# Antibody Fv mutations against RGI00347

The target was a protein sequence from uncultured bacterium extrachromosomal DNA RGI00347: MELSDVKDKQALSEQLERYSIIADQLADNIQDLGKLEIARDQIKDIETAKSMIYRASRTLSMVAEDLKED

The starting Fv, numbered sequentially along its heavy (H:) and light (L:) chains, was: VH: EVQLQQSGPGLVKPSQTLSLTCAISGDSIESPEVYWNWIRQSPSRGLEWLGRTSYRSSRKNDYAVSVKSRITINPDTSKNQFSLQLNSVTPEDTAVYYCARMGGDDFDDDDDHDRPVWGQGTMVTVSS VL: QAVVTQPASVSGSPGQSITISCTGTSSPVSRVLYASWYQQHPGKAPKLIIYENDKKASGISYRFSGSKSGNTASLTISGLQAEDEANYYCSSDVRKRSFGGGTKVTVL

Predicted complex (target, then binder):
């Protein structure tokens, strides 16, 4: 992604939505790692990190929604 | 604790305007982190999102395509309320109407600020 | 039509576990993001069970759990009881228009 390609609110909205999707996928992957038997002693910290990333994903989606024009 | 209290008439004649109000306590209509929604439910359509208003980055309204030509949602900052107006109603608009607060993302884990909160519901019948 | 898809019905016997799926698409406007689940008994308002994909609302039984992977959210009810017989709706929390069509749960 080139910053010069982000020329208006619609383009910014679209890019933030892409990052929201990437963050959501990252949180899914972290959740899956937390299910491994070898991760059992670390599960609380892994779950905390997963939750923070899901929340960041949601915030990016909300900003993307706010940028869209009628 | 956030609570939403609905008010408005339960009977509306066809071709007239349905008008409902949602009073907010425990939060401000101008909260920069939330959306204020109207949702309705009928046996034939299930839960149907109608629209929302917000003050996040700027005051903004969004409406469902199915009702966009007939709906208005207005915030009232002096009363800490928001309203629904639906024009030209028909019997197909008969439903239970809900207001709902959604959003709120402050990363404070000891707080339920970011969970959905719904009003009690208002049954509206459109009939002669 | 609903942006996200739920099965019309799911049934189970008392004591069993059941799972209800809620599936969106990879399209940004149709994606399941930050799922919430609601339980609704006949004649009652929807009651929030799960928010943020997997967080239980206050006062909700330990028998309810939520999860999400990709574009599919799931609600699992373990130890199925007669009182669990209801309609269950999913939604994407802050998305415009995003209630599923609902799933009727029947306890056999």
């Amino acid at each position: 992604m080139e910053l010069s390609d982000v020329k208006d609110k619609q383009a910014l909205s679209e890019q933030l939505e892409r990052y929201s999707i990437i963050a959501d996928q990252l949180a899914d992957n972290i959740q899956d790692l937390g299910k491994l038997e070898i991760a059992r002693d670390q599960i609380k910290d892994i779950e905390t990190a997963k939750s923070m990333i899901y929340r960041a994903s949601r915030t990016l989606s909300m900003v993307a929604e706010d940028l869209k024009e009628d | 604790e956030v609570q939403l209290q609905q008010s408005g008439p339960g009977l509306v004649k066809p071709s007239q305007t349905l008008s409902l109000t949602c009073a907010i306590s425990g939060d401000s209509i101008e909260s920069p982190e939330v959306y204020w929604n109207w949702i309705r439910q009928s046996p034939s359509r299930g839960l149907e999102w109608l629209g929302r208003t917000s003050y996040r980055s700027s005051r903004k309204n969004d409406y469902a395509v199915s009702v966009k030509s007939r709906i208005t949602i207005n915030p009232d900052t002096s009363k800490n309320q928001f309203s629904l107006q639906l024009n030209s109603v028909t019997p197909e608009d008969t439903a239970v109407y809900y207001c709902a607060r959604m959003g709120g993302d402050d990363f404070d884990d000891d707080d339920d600020h970011d969970r959905p909160v719904w009003g009690q519901g208002t049954m509206v019948t459109v009939s002669s | 039509q609903a942006v996200v898809t739920q099965p019309a019905s799911v049934s189970g016997s008392p004591g069993q576990s059941i799972t209800i799926s809620c599936t969106g698409t990879s399209s940004p406007v149709s994606r399941v993001l930050y799922a919430s689940w609601y339980q609704q008994h006949p004649g009652k308002a929807p009651k929030l069970i799960i928010y943020e994909n997997d967080k239980k609302a206050s006062g909700i039984s330990y028998r309810f759990s939520g999860s999400k992977s990709g574009n599919t959210a799931s609600l699992t009810i373990s130890g199925l009881q007669a009182e669990d017989e209801a309609n269950y709706y999913c939604s994407s929390d802050v998305r415009k228009r995003s209630f599923g069509g609902g799933t009727k749960v029947t306890v056999l």

None of these antibodies was made or assayed, so all structures and binding effects are predictions.

## Step 1: L:D54I/L:D93E

L:D54 in CDR-L2 formed a salt bridge with target K50 and lay near the like-charged E47 (residues without a prefix are the target's). L:D93 in CDR-L3 packed against R58 and paired with its charge.

The mutations were expected to leave affinity about level, so the starting design remained the parent. L:I54 only grazed K50, while L:E93 kept the R58 bridge. Losing an attraction and a repulsion together at L:54 may have roughly cancelled out.

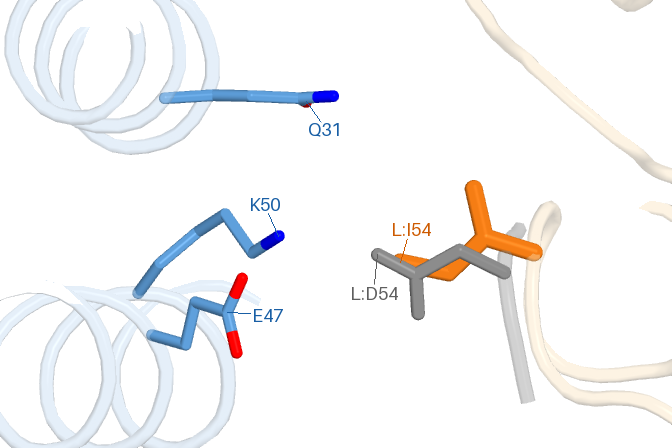
L:D54I near target Q31, E47 and K50, with the old side chain gray, the new one orange and target residues blue. In every panel, a dashed line is a polar contact in that particular model; only those that persist from model to model count as bonds in the text.

## Step 2: H:R56E/H:D105N

H:R56 in CDR-H2 made a salt bridge to D66, and H:D105 in CDR-H3 brushed R58 and T59.

No real change in binding was predicted, and neither mutation was kept. H:E56 had no stable contact, and H:N105 lightly touched R55 and R58. Tolerance of a charge reversal suggested that the H:R56 bridge contributed little.

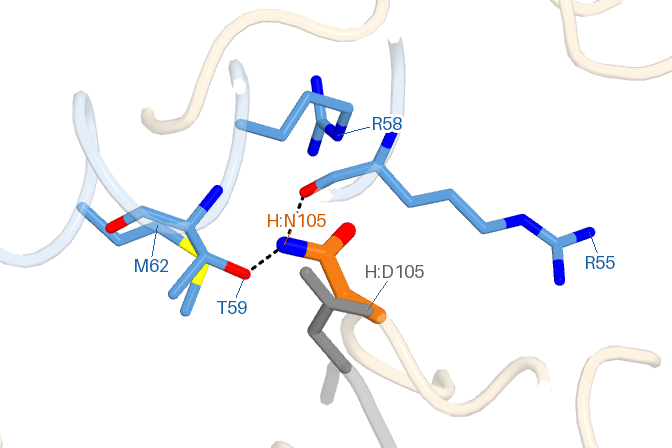
H:D105N beside target R55, R58, T59 and M62.

## Step 3: H:F107Y

H:F107 in CDR-H3 rested against R55.

Tyrosine was expected neither to help nor to hurt, leaving the parent unchanged. Its hydroxyl allowed a hydrogen bond to T59 in place of the R55 packing, apparently an even trade.

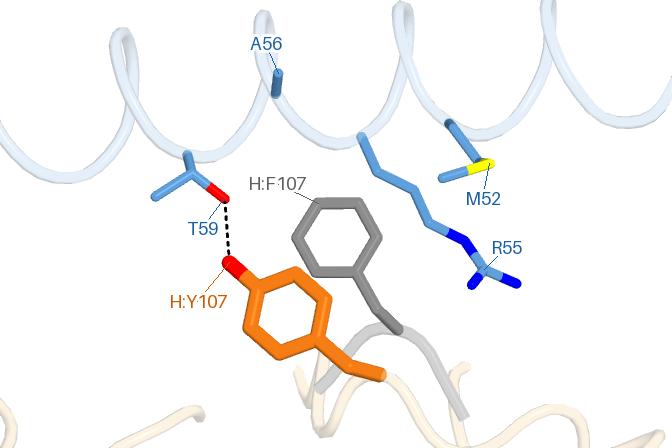
H:F107Y among target M52, R55, A56 and T59.

## Step 4: H:Y35H

H:Y35 in CDR-H1 packed against M62.

Predicted affinity hardly moved, and histidine was not adopted. The smaller ring barely reached M62, suggesting that this packing was dispensable.

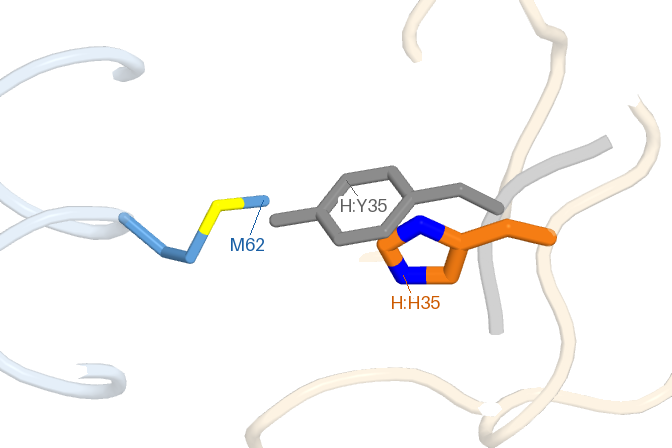
H:Y35H near target M62, with the old binder superimposed on the new pose.

## Step 5: L:L33F

L:L33 in CDR-L1 lay against D24.

This mutation was expected to enhance affinity, and the variant became the parent. L:F33 only skimmed D24, while L:E52 gained packing against R55. The ring may have helped seat the neighbouring loops, but its own contacts did not explain the gain.

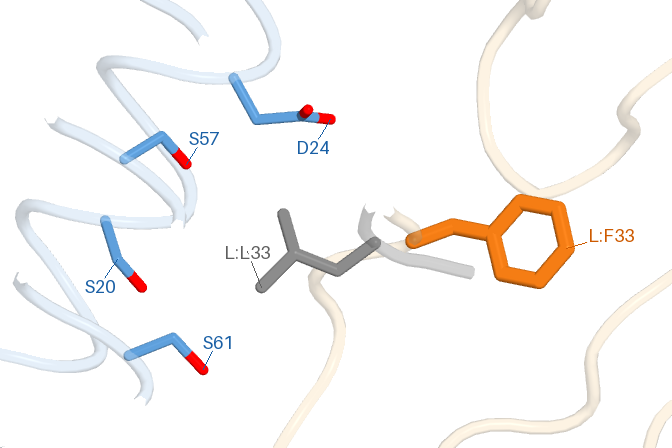
L:L33F with target S20, D24, S57 and S61.

## Step 6: L:Y34K

In the new parent, L:Y34 of CDR-L1 packed against Y54 and R58.

Lysine was expected to hurt binding badly and was discarded. The complex could no longer be modelled reliably. A plausible cause was replacing a broad packing surface with a positive charge near R55 and R58.

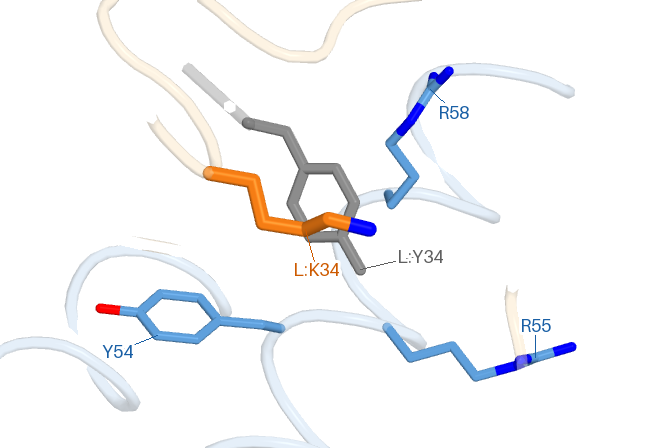
L:Y34K near target Y54, R55 and R58.

## Step 7: L:Y34E

The same tyrosine, lying against Y54 and R58, was next changed to glutamate.

This too was expected to reduce affinity sharply, and the parent stayed. Again no trustworthy binding arrangement emerged. Since both charges fared poorly, the site probably needed nonpolar packing against Y54 and the arginine's hydrocarbon stem more than an ionic partner.

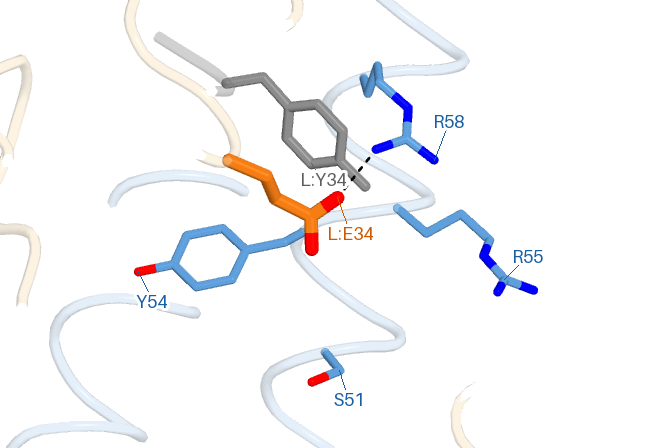
L:Y34E with target S51, Y54, R55 and R58.

## Step 8: H:R59W/L:R95K

H:R59 in CDR-H2 just reached E69. L:R95 in CDR-L3 packed against E65 and formed a salt bridge with D66.

The pair was expected to make little difference and was dropped. H:W59 found no lasting partner, while L:K95 retained the arginine's contacts and added a bridge to E69. Either positive side chain seemed to suit this acidic patch.

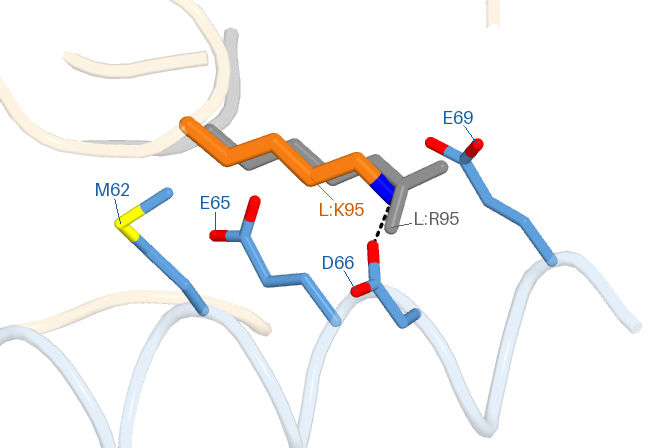
L:R95K beside target M62, E65, D66 and E69.

## Step 9: H:D106P/L:N53F

H:D106 in CDR-H3 had no consistent target contact, and L:N53 in CDR-L2 grazed Y54.

Together the mutations were expected to help, and both entered the parent. L:F53 packed against Y54, and H:P106 lightly touched R55. In CDR-L1, L:V29 gained contact with I21 and L:R31 with S20, although L:Y34 lost its Y54 packing. Aromatic contact or a stiffer CDR-H3 could have contributed, but neither mutation was tried alone.

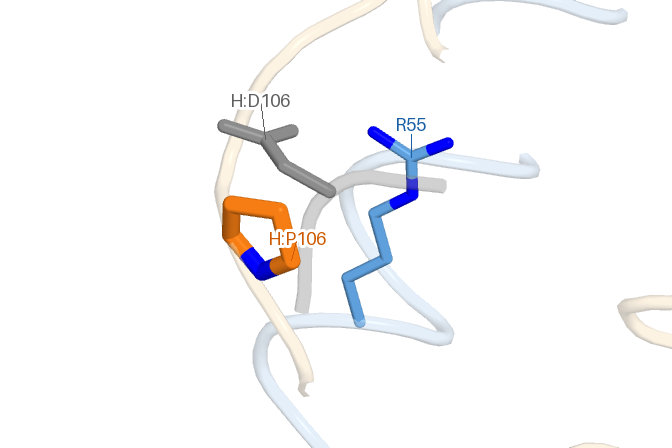
H:D106P next to target R55.

## Step 10: L:F33M/L:E52Y

By now L:F33 packed against R58 and S61, while L:E52 in CDR-L2 formed a salt bridge with R55.

A large loss of affinity was expected, so both were rejected. L:M33 still packed against the target, at S57 and R58, but L:Y52 made no steady contact, and L:Y34 lost a hydrogen bond to R55. Removing the charge partner of R55 was a plausible cause, though losing the phenylalanine ring could also have mattered.

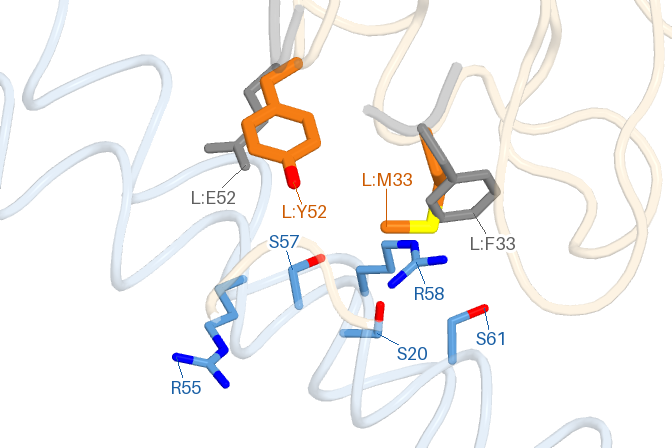
L:F33M/L:E52Y with target S20, R55, S57, R58 and S61.

## Step 11: L:Y34L/L:R95K

L:Y34 hydrogen-bonded to R55 and packed against R55 and R58. L:R95 still touched E65 and paired with D66.

This combination was expected to enhance affinity and was carried forward. L:L34 packed against Y54, R55 and R58, L:K95 again added the E69 bridge, and H:P106 settled against R55. Leucine fitted the idea that L:34 needed uncharged bulk, with the ring and hydroxyl optional. The neutral result with L:R95K in step 8 hinted that leucine mattered more, but the different parent and partner mutation left that unproven.

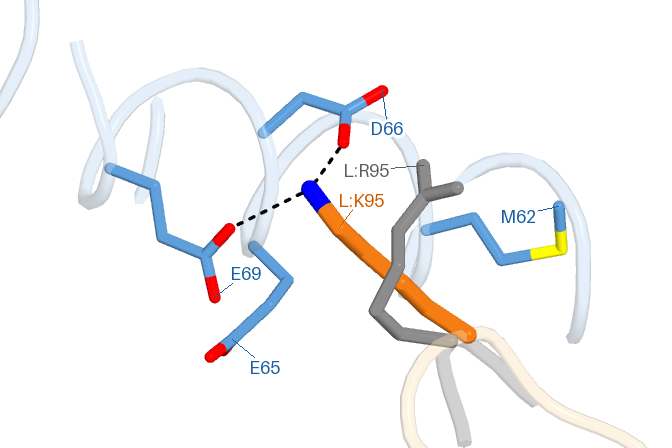
L:R95K near target M62, E65, D66 and E69.

## Step 12: L:D54Y

L:D54 still paired with K50 and sat close to E47.

Tyrosine was expected to hurt, and the parent kept its aspartate. L:Y54 packed against Q31, K50 and target Y54, also hydrogen-bonding to the last, so the richer contacts did not explain the decline. Isoleucine had lost the K50 bridge without evident cost in step 1, so the ring's bulk may have been the problem.

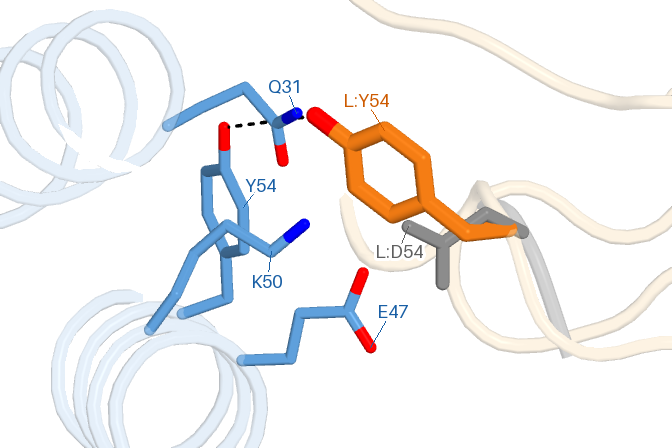
L:D54Y among target Q31, E47, K50 and Y54.

## Step 13: L:F33D

L:F33 continued to lie against R58 and S61.

Aspartate was expected to reduce affinity severely and was not retained. No dependable model of the complex was obtained. The mutation removed a large nonpolar surface and put negative charge near D24, and either could have unsettled the interface.

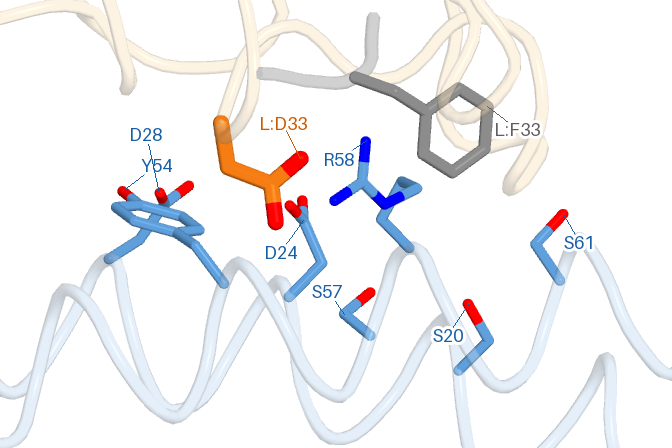
L:F33D superimposed on the earlier design's pose, with target S20, D24, D28, Y54, S57, R58 and S61.

## Step 14: H:K60L

H:K60 in CDR-H2 formed a salt bridge with D66.

The change was expected to help binding, and this variant took over as parent. L:L34 and the other retained mutations were thus joined by a leucine with no stable target contact. Neighbouring H:R59 picked up the D66 bridge, and L:K55 regained a hydrogen bond to S51. The benefit was probably indirect, perhaps from less crowding of positive charges in the loop.

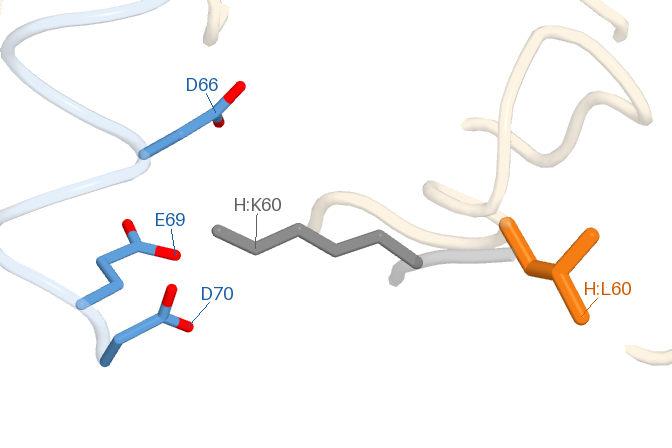
H:K60L near target D66, E69 and D70.

## Step 15: L:D93L/L:V94T

Both CDR-L3 residues made backbone hydrogen bonds to R58. L:D93 also paired with its charge, and L:V94 packed against S61 and M62.

Affinity was expected to stay much the same, so the parent stood. L:L93 kept the backbone bond and exchanged the salt bridge for packing, while L:T94 only brushed R58 and M62. New M62 packing by L:F33 and L:K95 may have offset the losses.

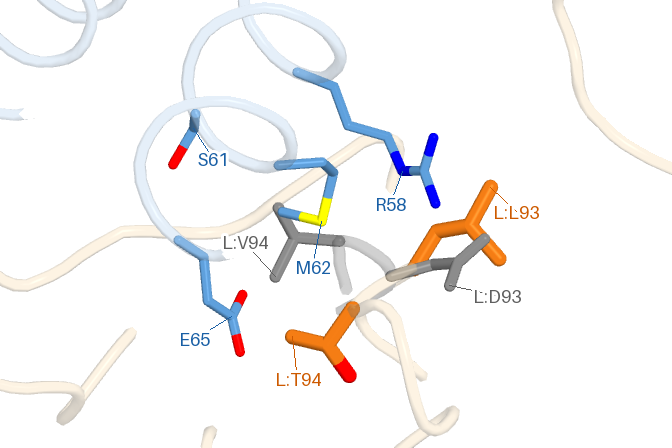
L:D93L/L:V94T with target R58, S61, M62 and E65.

## The final design

The best design came from step 14 and carried H:K60L/H:D106P/L:L33F/L:Y34L/L:N53F/L:R95K. It was expected to bind far better than the start, though its interface was modelled with only moderate confidence.

Its sequence was: VH: EVQLQQSGPGLVKPSQTLSLTCAISGDSIESPEVYWNWIRQSPSRGLEWLGRTSYRSSRLNDYAVSVKSRITINPDTSKNQFSLQLNSVTPEDTAVYYCARMGGDPFDDDDDHDRPVWGQGTMVTVSS VL: QAVVTQPASVSGSPGQSITISCTGTSSPVSRVFLASWYQQHPGKAPKLIIYEFDKKASGISYRFSGSKSGNTASLTISGLQAEDEANYYCSSDVKKRSFGGGTKVTVL

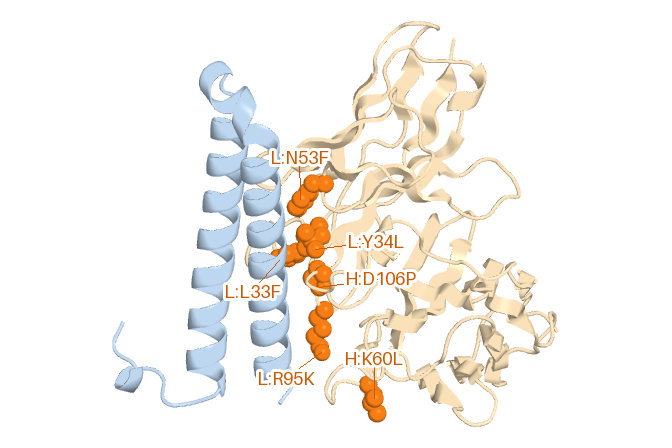
The whole final complex, with the target pale blue, the binder pale orange and side chains differing from the start as orange spheres.

## What the predictions favored

The light chain carried most of the modelled interface, centred on the target's helical Y54, R55, R58 and S61. The predictions favored uncharged bulk there: phenylalanine at L:33, leucine or tyrosine at L:34 and, with less direct evidence, phenylalanine at L:53. H:P106 and H:F107 added packing against R55.

Complementary charges surrounded this core, with L:E52 facing R55, L:D54 facing K50, and L:K95, L:K96 and H:R59 meeting D66 or E69. L:R31 paired with E17 and framework L:K68 with D24 and D28, though neither position was varied. Some salt bridges appeared replaceable, including those of H:R56, H:K60 and L:D93.

The predictions argued against aspartate at L:33, either charge at L:34, tyrosine at L:54 and the L:F33M/L:E52Y combination. They favored preserving the nonpolar fit around Y54 and R58 over simply adding contacts or matching every arginine with an acid.